Side-chain swaps in a nanobody against a Dabb family protein

The target is a Dabb family protein from an Acidimicrobiia bacterium: MIRHCVLFKWNDEVDDAKRAAFLEGLAELLETHEAVRSYAHGADAAINAGNHDYAVTVDFDDEAGFVSYRDDAGHQAFIASRVRPILAERAAVQFEY

The starting nanobody, numbered sequentially and not by an antibody scheme, is: QVQLVESGGGSVQAGGSLRLSCAASGKTSSLQAMGWFRQAPGKEREGVAALGTRFGRTYYADSVKGRFTVSLDNAKNTVYLQMNSLKPEDTALYYCAAASIFSRDWDLEEVYGYWGQGTQVTVSA

Here is the predicted structure of the unmutated complex.
């Protein structure tokens, strides 16, 4: 299986309405894309200073499933409209397990 | 930590209805899925219905489709199972379950990290 992990740090344009729009789009994308087996996401718990603000994990059966998700037009539209405008930093890893 | 408390179980005649409730408390903002399982005497526990807590997509076992409806009241952190057209085969101990992940394998017990104590449903002929 493949686990895709993403960390987001928000920029100064973020507000409650844009967070809600991000969450709505994320939930729709993750619940509707055929290749997505499972997911979890959440805001940083504020235990340590200096962390990123939000994390997303998504599980796929294999690399082809991840590539289908990565290249999906709906996914790319979500990134462009709901993520990029509020994004300062992004980090990602995909690992096999 | 998340605590789940079921209520609404009881005895009814076949063709009757019951509504189960499951109140979630604690760190409920971490939940991604909630659902219902049941265990009849001498049988393995099976998935009945589930939903994603963020987008609200629902899932049902084939044996209950069209008769049971799962729903969530986000304001009360409470999931419901409306059970209509009950049959003797629906007699079981019904458990509420919750998970910090959402999975398409909604009926696998291993997905769910939190469980209630169960509420008995008895359907007589």
């Amino acid at each position: 299986m493949i686990r895709h992990c993403v960390l987001f740090k928000w920029n100064d344009e973020v507000d409650d309405a844009k967070r809600a729009a991000f969450l709505e789009g994320l939930a729709e994308l993750l619940e509707t894309h055929e290749a997505v087996r499972s997911y979890a996401h959440g805001a940083d718990a504020a235990i340590n200073a200096g962390n990123h603000d939000y994390a997303v994990t998504v599980d796929f059966d294999d690399e082809a499933g991840f590539v289908s998700y990565r290249d999906d037009a709906g996914h790319q539209a979500f990134i462009a409209s709901r993520v990029r405008p509020i994004l300062a930093e992004r980090a990602a890893v995909q690992f096999e397990y | 930590q998340v605590q789940l408390v079921e209520s609404g179980g009881g005895s009814v005649q076949a063709g009757g209805s019951l509504r189960l409730s499951c109140a979630a408390s604690g760190k409920t903002s971490s939940l991604q899925a909630m659902g219902w399982f049941r265990q009849a005497p001498g049988k393995e526990r099976e998935g009945v219905a589930a939903l994603g807590t963020r987008f609200g997509r629902t899932y049902y076992a084939d044996s209950v489709k069209g008769r049971f409806t799962v729903s969530l009241d986000n304001a009360k952190n409470t999931v419901y199972l409306q059970m209509n057209s009950l049959k003797p085969e629906d007699t079981a101990l019904y458990y509420c379950a919750a998970a910090s992940i959402f999975s398409r394998d909604w009926d696998l017990e291993e997905v769910y990290g939190y469980w209630g104590q169960g509420t008995q449903v008895t359907v007589s002929a």

Every structure here is a computed model, and every effect on binding is predicted from those models, not measured.

The first step makes two CDR3 swaps, F102N and S103Y. The binder's Phe102 rests against target Glu31 and Tyr39 and pairs its backbone with that of Tyr39, while Ser103 only grazes target Arg37 and Ser38. The variant comes out far behind the starting baseline in the prediction. It cannot be placed reliably, so contacts do not show whether the lost ring or the added bulk is responsible.

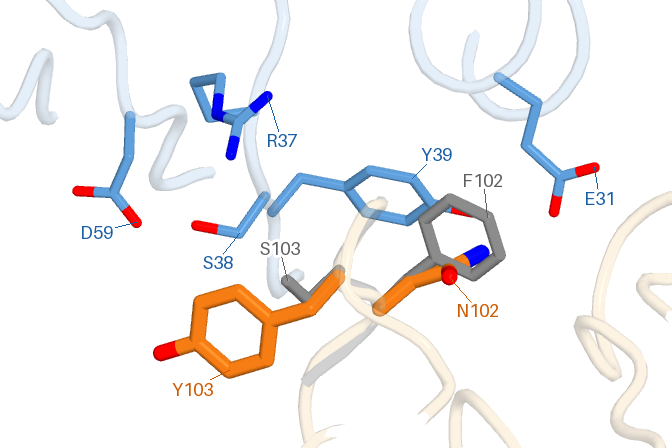
F102N and S103Y overlaid on the baseline pose, with old side chains gray, new ones orange, and target residues, including Glu31, Arg37 and Tyr39, blue. Each close-up shows one of several predicted models, with close polar atoms joined by dashes; the text goes by what most predictions agree on, which may be fewer bonds.

The next step pairs F102N with D105E, which lengthens the binder aspartate that forms a salt bridge with target Arg37. This is predicted to diminish binding. No dependable pose emerges; since glutamate keeps the charge, the missing ring or the longer acid may be the cause.

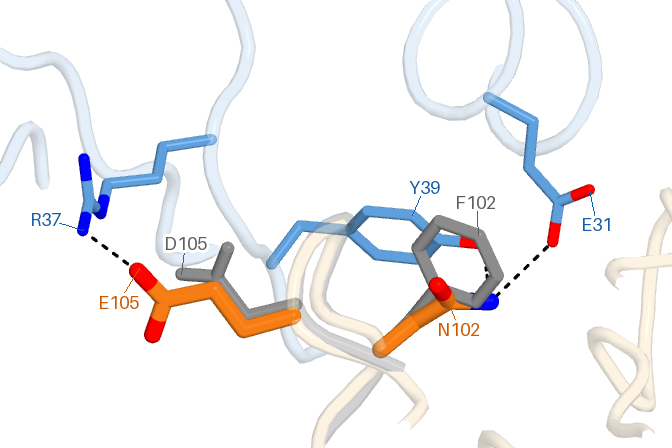
F102N and D105E beside target Glu31, Arg37 and Tyr39.

Also in CDR3, I101R replaces an isoleucine lying against target Ala40, and E109P replaces a glutamate with no lasting target contact. The pair is predicted to boost binding and becomes the baseline. Arg101 lies along target Tyr39 and Ala40, hydrogen-bonds to Thr57 and forms a salt bridge with Asp59, apparently outweighing the nearby positive charge of target Arg3. Binder Arg104 also gains packing against target Arg37. Pro109 makes no steady contact, so the arginine is the likelier contributor, though it is not tested alone.

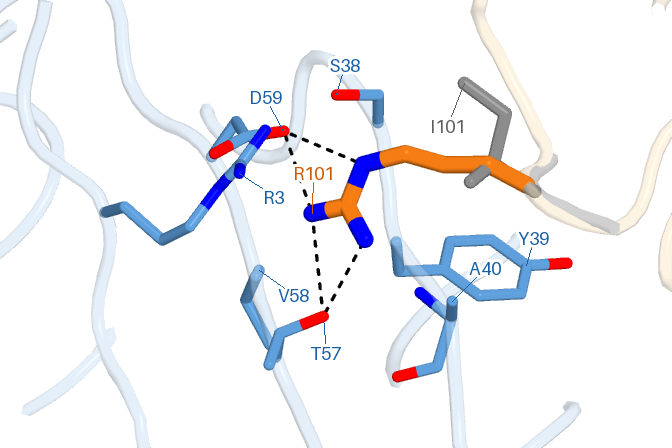
I101R among target Arg3, Tyr39, Ala40, Thr57 and Asp59.

F102E and S103D put acids where the binder's ring meets target Tyr39 and its serine skirts target Arg37 and Ser38. In the prediction, this falls far behind the baseline. The model finds no settled placement, but a charged group is plausibly a poor substitute for aromatic packing.

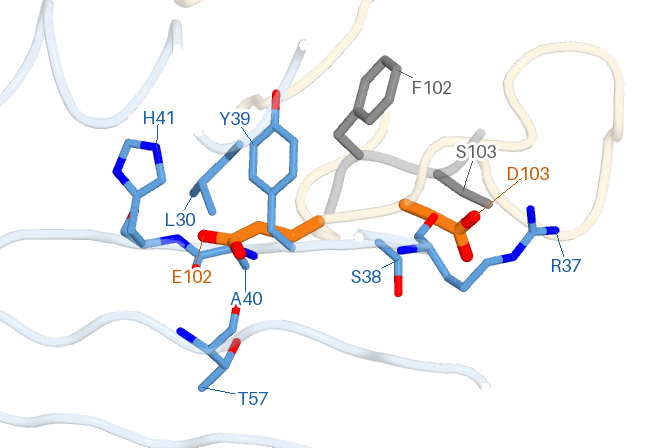
F102E and S103D overlaid on the baseline pose near target Arg37, Ser38 and Tyr39.

R57S, F102L and D105N come together. Binder Arg57, in CDR2, hydrogen-bonds with target Glu31, while Phe102 and Asp105 hold target Tyr39 and Arg37 respectively. The combination is predicted to diminish binding sharply. With the pose uncertain and several contact points altered, no single swap can be blamed.

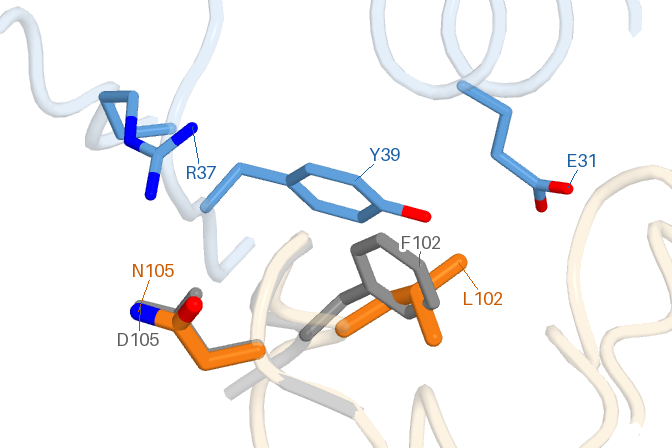
F102L and D105N overlaid on the baseline pose beside target Glu31, Arg37 and Tyr39.

Another step combines F55K in CDR2 with R104D in CDR3. Phe55 covers Ala27, Glu28 and Glu31 on a target helix, and Arg104 hydrogen-bonds to the target backbone at His33, Val36 and Arg37. The prediction puts the variant far behind. Lys55 scarcely reaches the helix. Asp104 keeps the backbone pairing and gains a salt bridge with target Arg37, but loses the bonds to His33 and Val36. An acid cannot donate hydrogen bonds to backbone carbonyls as arginine can, which may account for part of the loss.

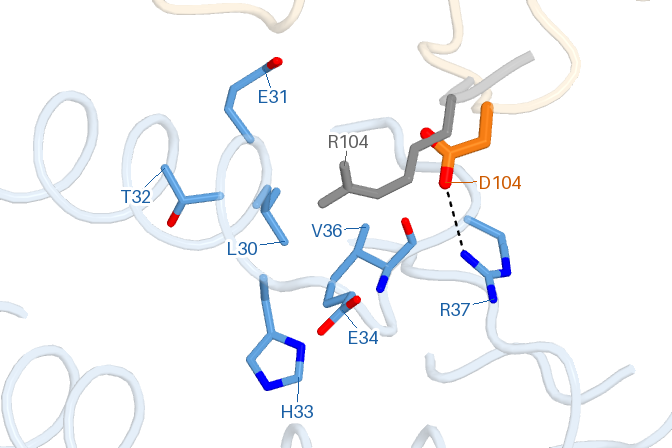
R104D beside target His33, Glu34, Val36 and Arg37.

With F102L and D105L, leucines replace both the ring against target Tyr39 and the acid paired with target Arg37. Binding is predicted to diminish greatly. Leu102 retains the packing and backbone bond with Tyr39, but Leu105 has no stable partner, and binder Arg104 loses its packing against Arg37. A weakened hold on that target arginine is a likely cost, though the smaller side chain at 102 may also contribute.

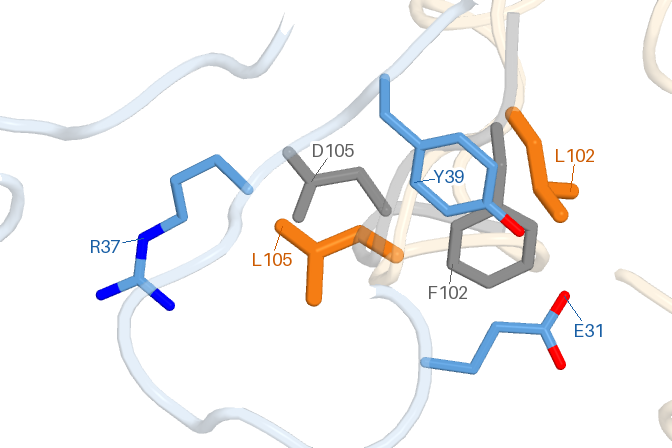
F102L and D105L with target Glu31, Arg37 and Tyr39.

F55W enlarges the ring over the target helix, while S103G trims the serine that brushes target Arg37 and Ser38. The variant comes out about level in the prediction, and the baseline stays. Trp55 extends to target Thr32, binder Arg101 gains a hydrogen bond to target Ser38, and binder Arg104 forms a salt bridge with target Asp61. These additions bring no clear benefit, perhaps because glycine makes the loop more flexible.

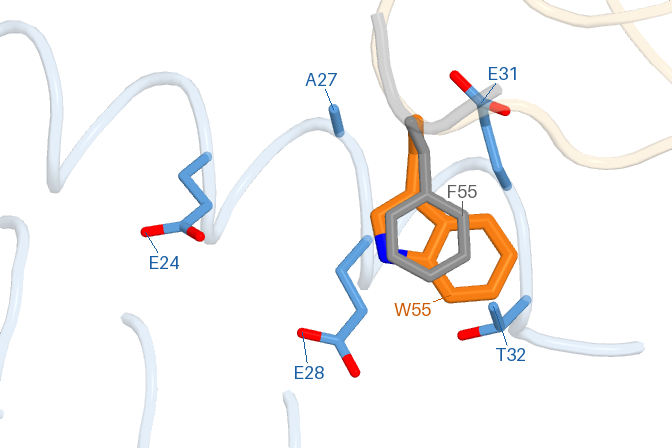
F55W against target Ala27, Glu28, Glu31 and Thr32.

In CDR2, F55I exchanges the same ring for a branched chain, and Y59L replaces a tyrosine at the fringe of target Glu31. Predicted binding is essentially unchanged, and neither swap is kept. Ile55 touches only target Ala27, and Leu59 has no persistent contact. Broad aromatic coverage of the helix therefore seems dispensable here.

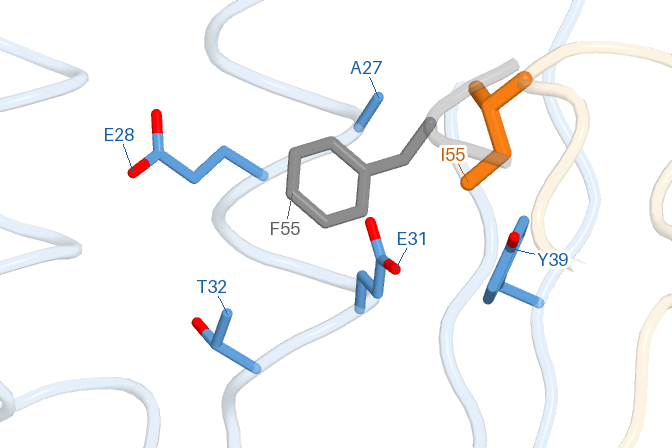
F55I near target Ala27, Glu28 and Glu31.

F102L next appears with S103R, shrinking the side chain on target Tyr39 and placing a long cation where serine lightly meets target Arg37 and Ser38. This step lands far behind in the prediction. Its pose is unresolved; repulsion from target Arg37 could be compounding the loss of the ring.

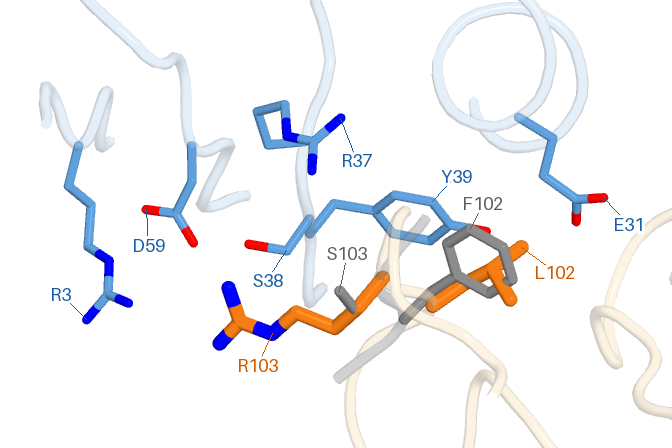
F102L and S103R overlaid on the baseline pose near target Arg37, Ser38 and Tyr39.

Q32R and R104E alter separate loops. In CDR1, Gln32 touches target Ala40 and hydrogen-bonds to the backbone of His41; in CDR3, Arg104 holds the target backbone at His33 and Val36. The swaps are predicted to diminish binding severely. There is no trustworthy pose to inspect, but the result fits the earlier loss with an acid at 104.

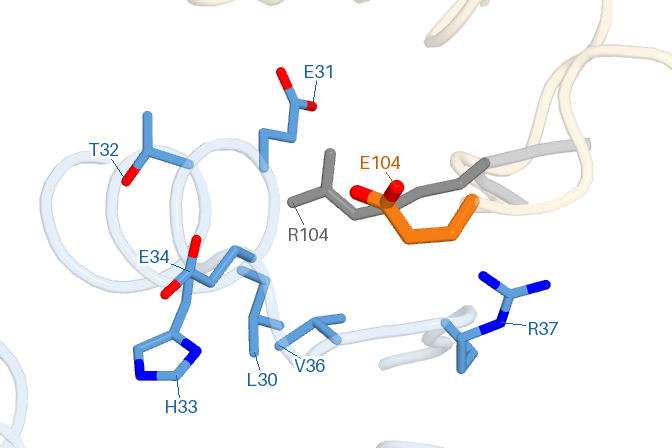
R104E beside target His33, Glu34, Val36 and Arg37.

F102L with D105R replaces the ring on target Tyr39 and reverses the charge facing target Arg37. The prediction leaves this variant far behind as well. Its placement is uncertain, although turning a salt bridge into a pair of like charges is a plausible penalty.

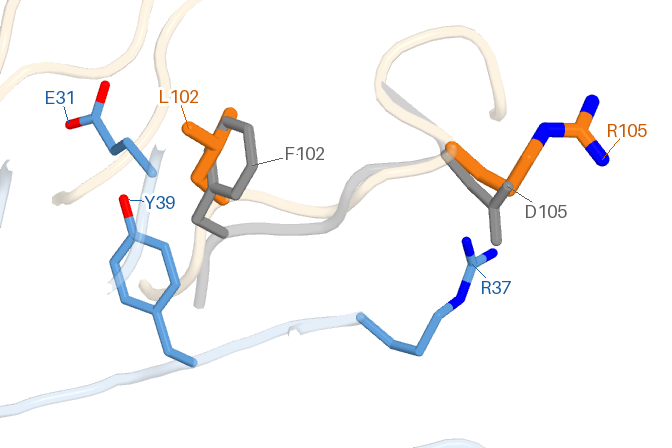
F102L and D105R overlaid on the baseline pose beside target Glu31, Arg37 and Tyr39.

F55K returns, now with S100T in CDR3. Phe55 sits on target Ala27, Glu28 and Glu31, and Ser100 just reaches target Ala40. This pair comes out far ahead in the prediction and becomes the baseline. Lys55 lies against target Leu23 and Glu24, while Thr100 remains marginal. Binder Arg57 gains contact with target Thr32, and binder Tyr59 and Phe102 engage target Glu31 by a hydrogen bond and packing respectively. Lysine may suit this acidic stretch, or threonine may steady CDR3; the step does not separate them. It also suggests that R104D drove the earlier loss involving F55K.

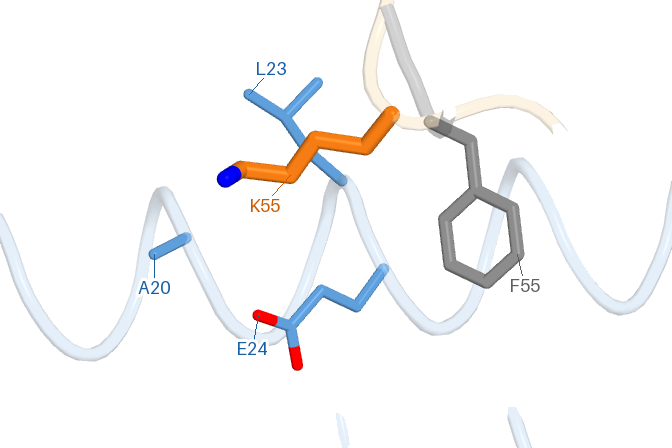
F55K near target Ala20, Leu23 and Glu24, with the old binder overlaid on the new pose.

R57Q and R104F remove two binder arginines, the first lying against target Glu31 and Thr32, the second bonded to the backbone of target His33 and Val36. Together they are predicted to diminish binding steeply. Gln57 hydrogen-bonds to target Glu31 and Tyr39, and Phe104 rests against Glu31, Val36 and Arg37. However, the His33 and Val36 bonds disappear, and binder Phe102 loses Glu31. The new contacts apparently cannot replace what the arginines provide on this acidic surface.

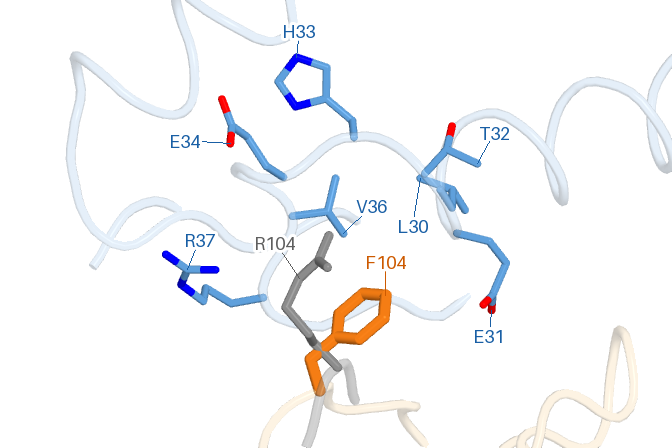
R104F among target Glu31, His33, Val36 and Arg37.

R54E and G56Y both change CDR2, where Arg54 contacts target His41 and bonds to its backbone, and Gly56 skims target Ala27 and Glu31. The variant finishes far behind in the prediction. Glu54 moves to target Ala27 and Tyr56 spreads over the helix, while binder Tyr59 and Phe102 lose their hold on target Glu31. Added negative charge near the helix's glutamates, or crowding by the tyrosine, could explain this.

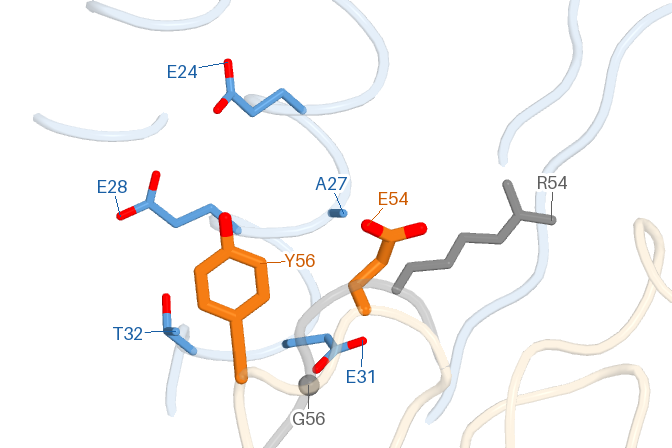
R54E and G56Y near target Ala27, Glu28, Glu31 and Thr32, with the old binder overlaid on the new pose.

The following step combines Q32F, K55F and L108A. Binder Gln32 meets target Ala40 and His41, Lys55 meets target Leu23 and Glu24, and Leu108 in CDR3 has no regular partner. The set is predicted to boost binding and is carried forward as the baseline. Phe32 spans target Tyr39, Ala40 and His41, the restored Phe55 covers the helix, and Ala108 stays disengaged. Binder Arg54 gives up target His41, but the backbone of binder residues 54 to 57 now hydrogen-bonds to target Glu31. That cradle and the broader packing at 32 may supply the gain, though no swap is isolated.

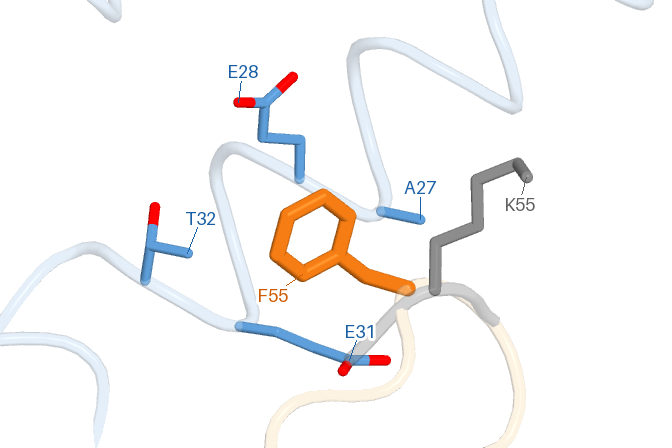
K55F against target Ala27, Glu28, Glu31 and Thr32, with the old binder overlaid on the new pose.

G52R adds bulk at a CDR2 glycine that hardly meets target Glu31, and R101N shortens the arginine reaching target Thr57 and Asp59. In the prediction the pair trails far behind. No reliable pose results. Asparagine is uncharged and probably too short for those partners, and position 52 may lack room for arginine.

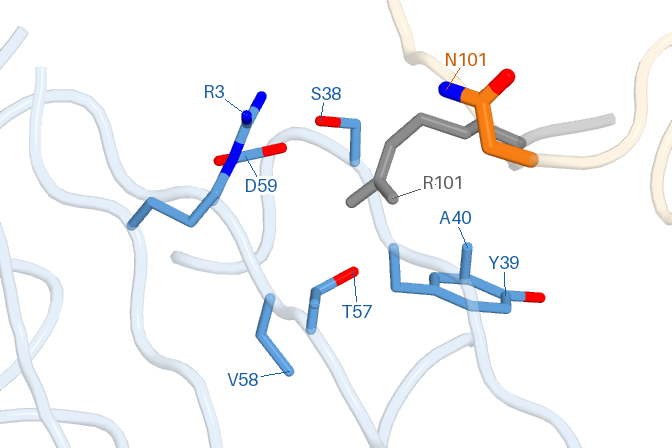
R101N near target Arg3, Tyr39, Thr57 and Asp59.

F32Q, R101Y and F102L change three binder residues that all touch target Tyr39, including the arginine paired with target Asp59. They are predicted to diminish binding heavily. The complex cannot be modelled with confidence, but lost packing and a lost salt bridge are both reasonable suspects.

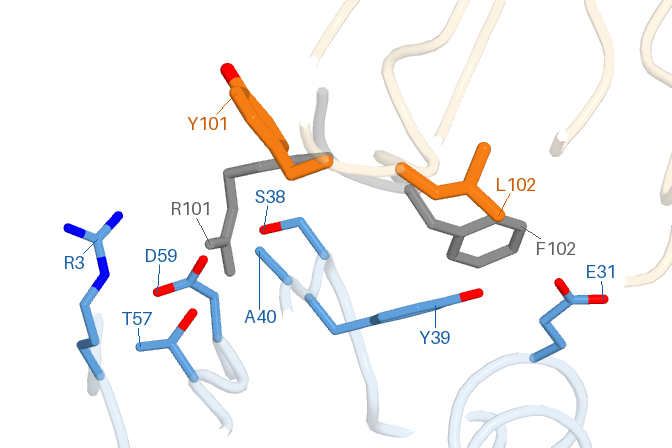
R101Y and F102L near target Glu31, Tyr39, Ala40 and Asp59.

The best design overall is the baseline formed by Q32F, K55F and L108A. It differs from the start by Q32F, S100T, I101R, L108A and E109P, has a confidently modelled interface, and comes out far ahead of the start in the prediction.

Its sequence is: QVQLVESGGGSVQAGGSLRLSCAASGKTSSLFAMGWFRQAPGKEREGVAALGTRFGRTYYADSVKGRFTVSLDNAKNTVYLQMNSLKPEDTALYYCAAATRFSRDWDAPEVYGYWGQGTQVTVSA

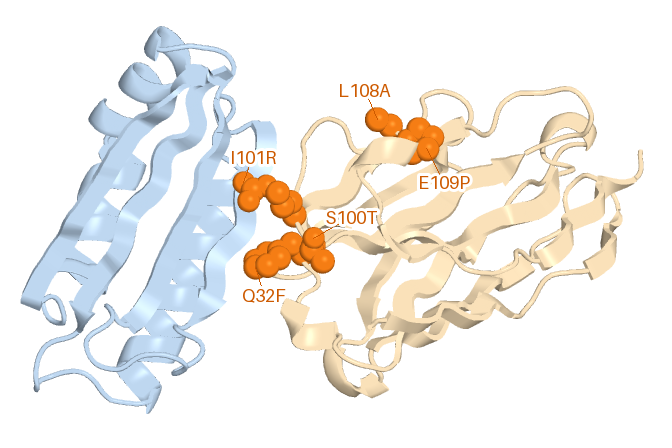
The final complex, with the target pale blue, the binder pale orange and side chains that differ from the start as orange spheres.

The predictions favor a binder whose CDR3 pairs its backbone with the target strand at Arg37 and Tyr39. Around that pairing, they favor arginine at binder position 101 to reach target Thr57 and Asp59, phenylalanine at 102 against target Glu31 and Tyr39, arginine at 104 to bond with the backbone of target His33 and Val36, and aspartate at 105 facing target Arg37. In the best model, an aromatic ring at binder position 32 also covers target Tyr39 to His41, and the CDR2 backbone cradles target Glu31, with binder Arg57 alongside. Binder position 55 is permissive: phenylalanine, tryptophan, isoleucine and lysine each appear in a variant that holds level or gains.

The predictions disfavor replacing binder Phe102, Arg104 or Asp105, even with leucine at 102, and every variant that gives up Arg54, Arg57 or Arg101 also falls behind. Acids at 54 or 102 to 104 and bulky side chains at 52, 56 or 103 appear only in losing variants. Because every step combines swaps, these preferences are inferences, best supported at 102, 104 and 105, where the same pattern recurs with different partners.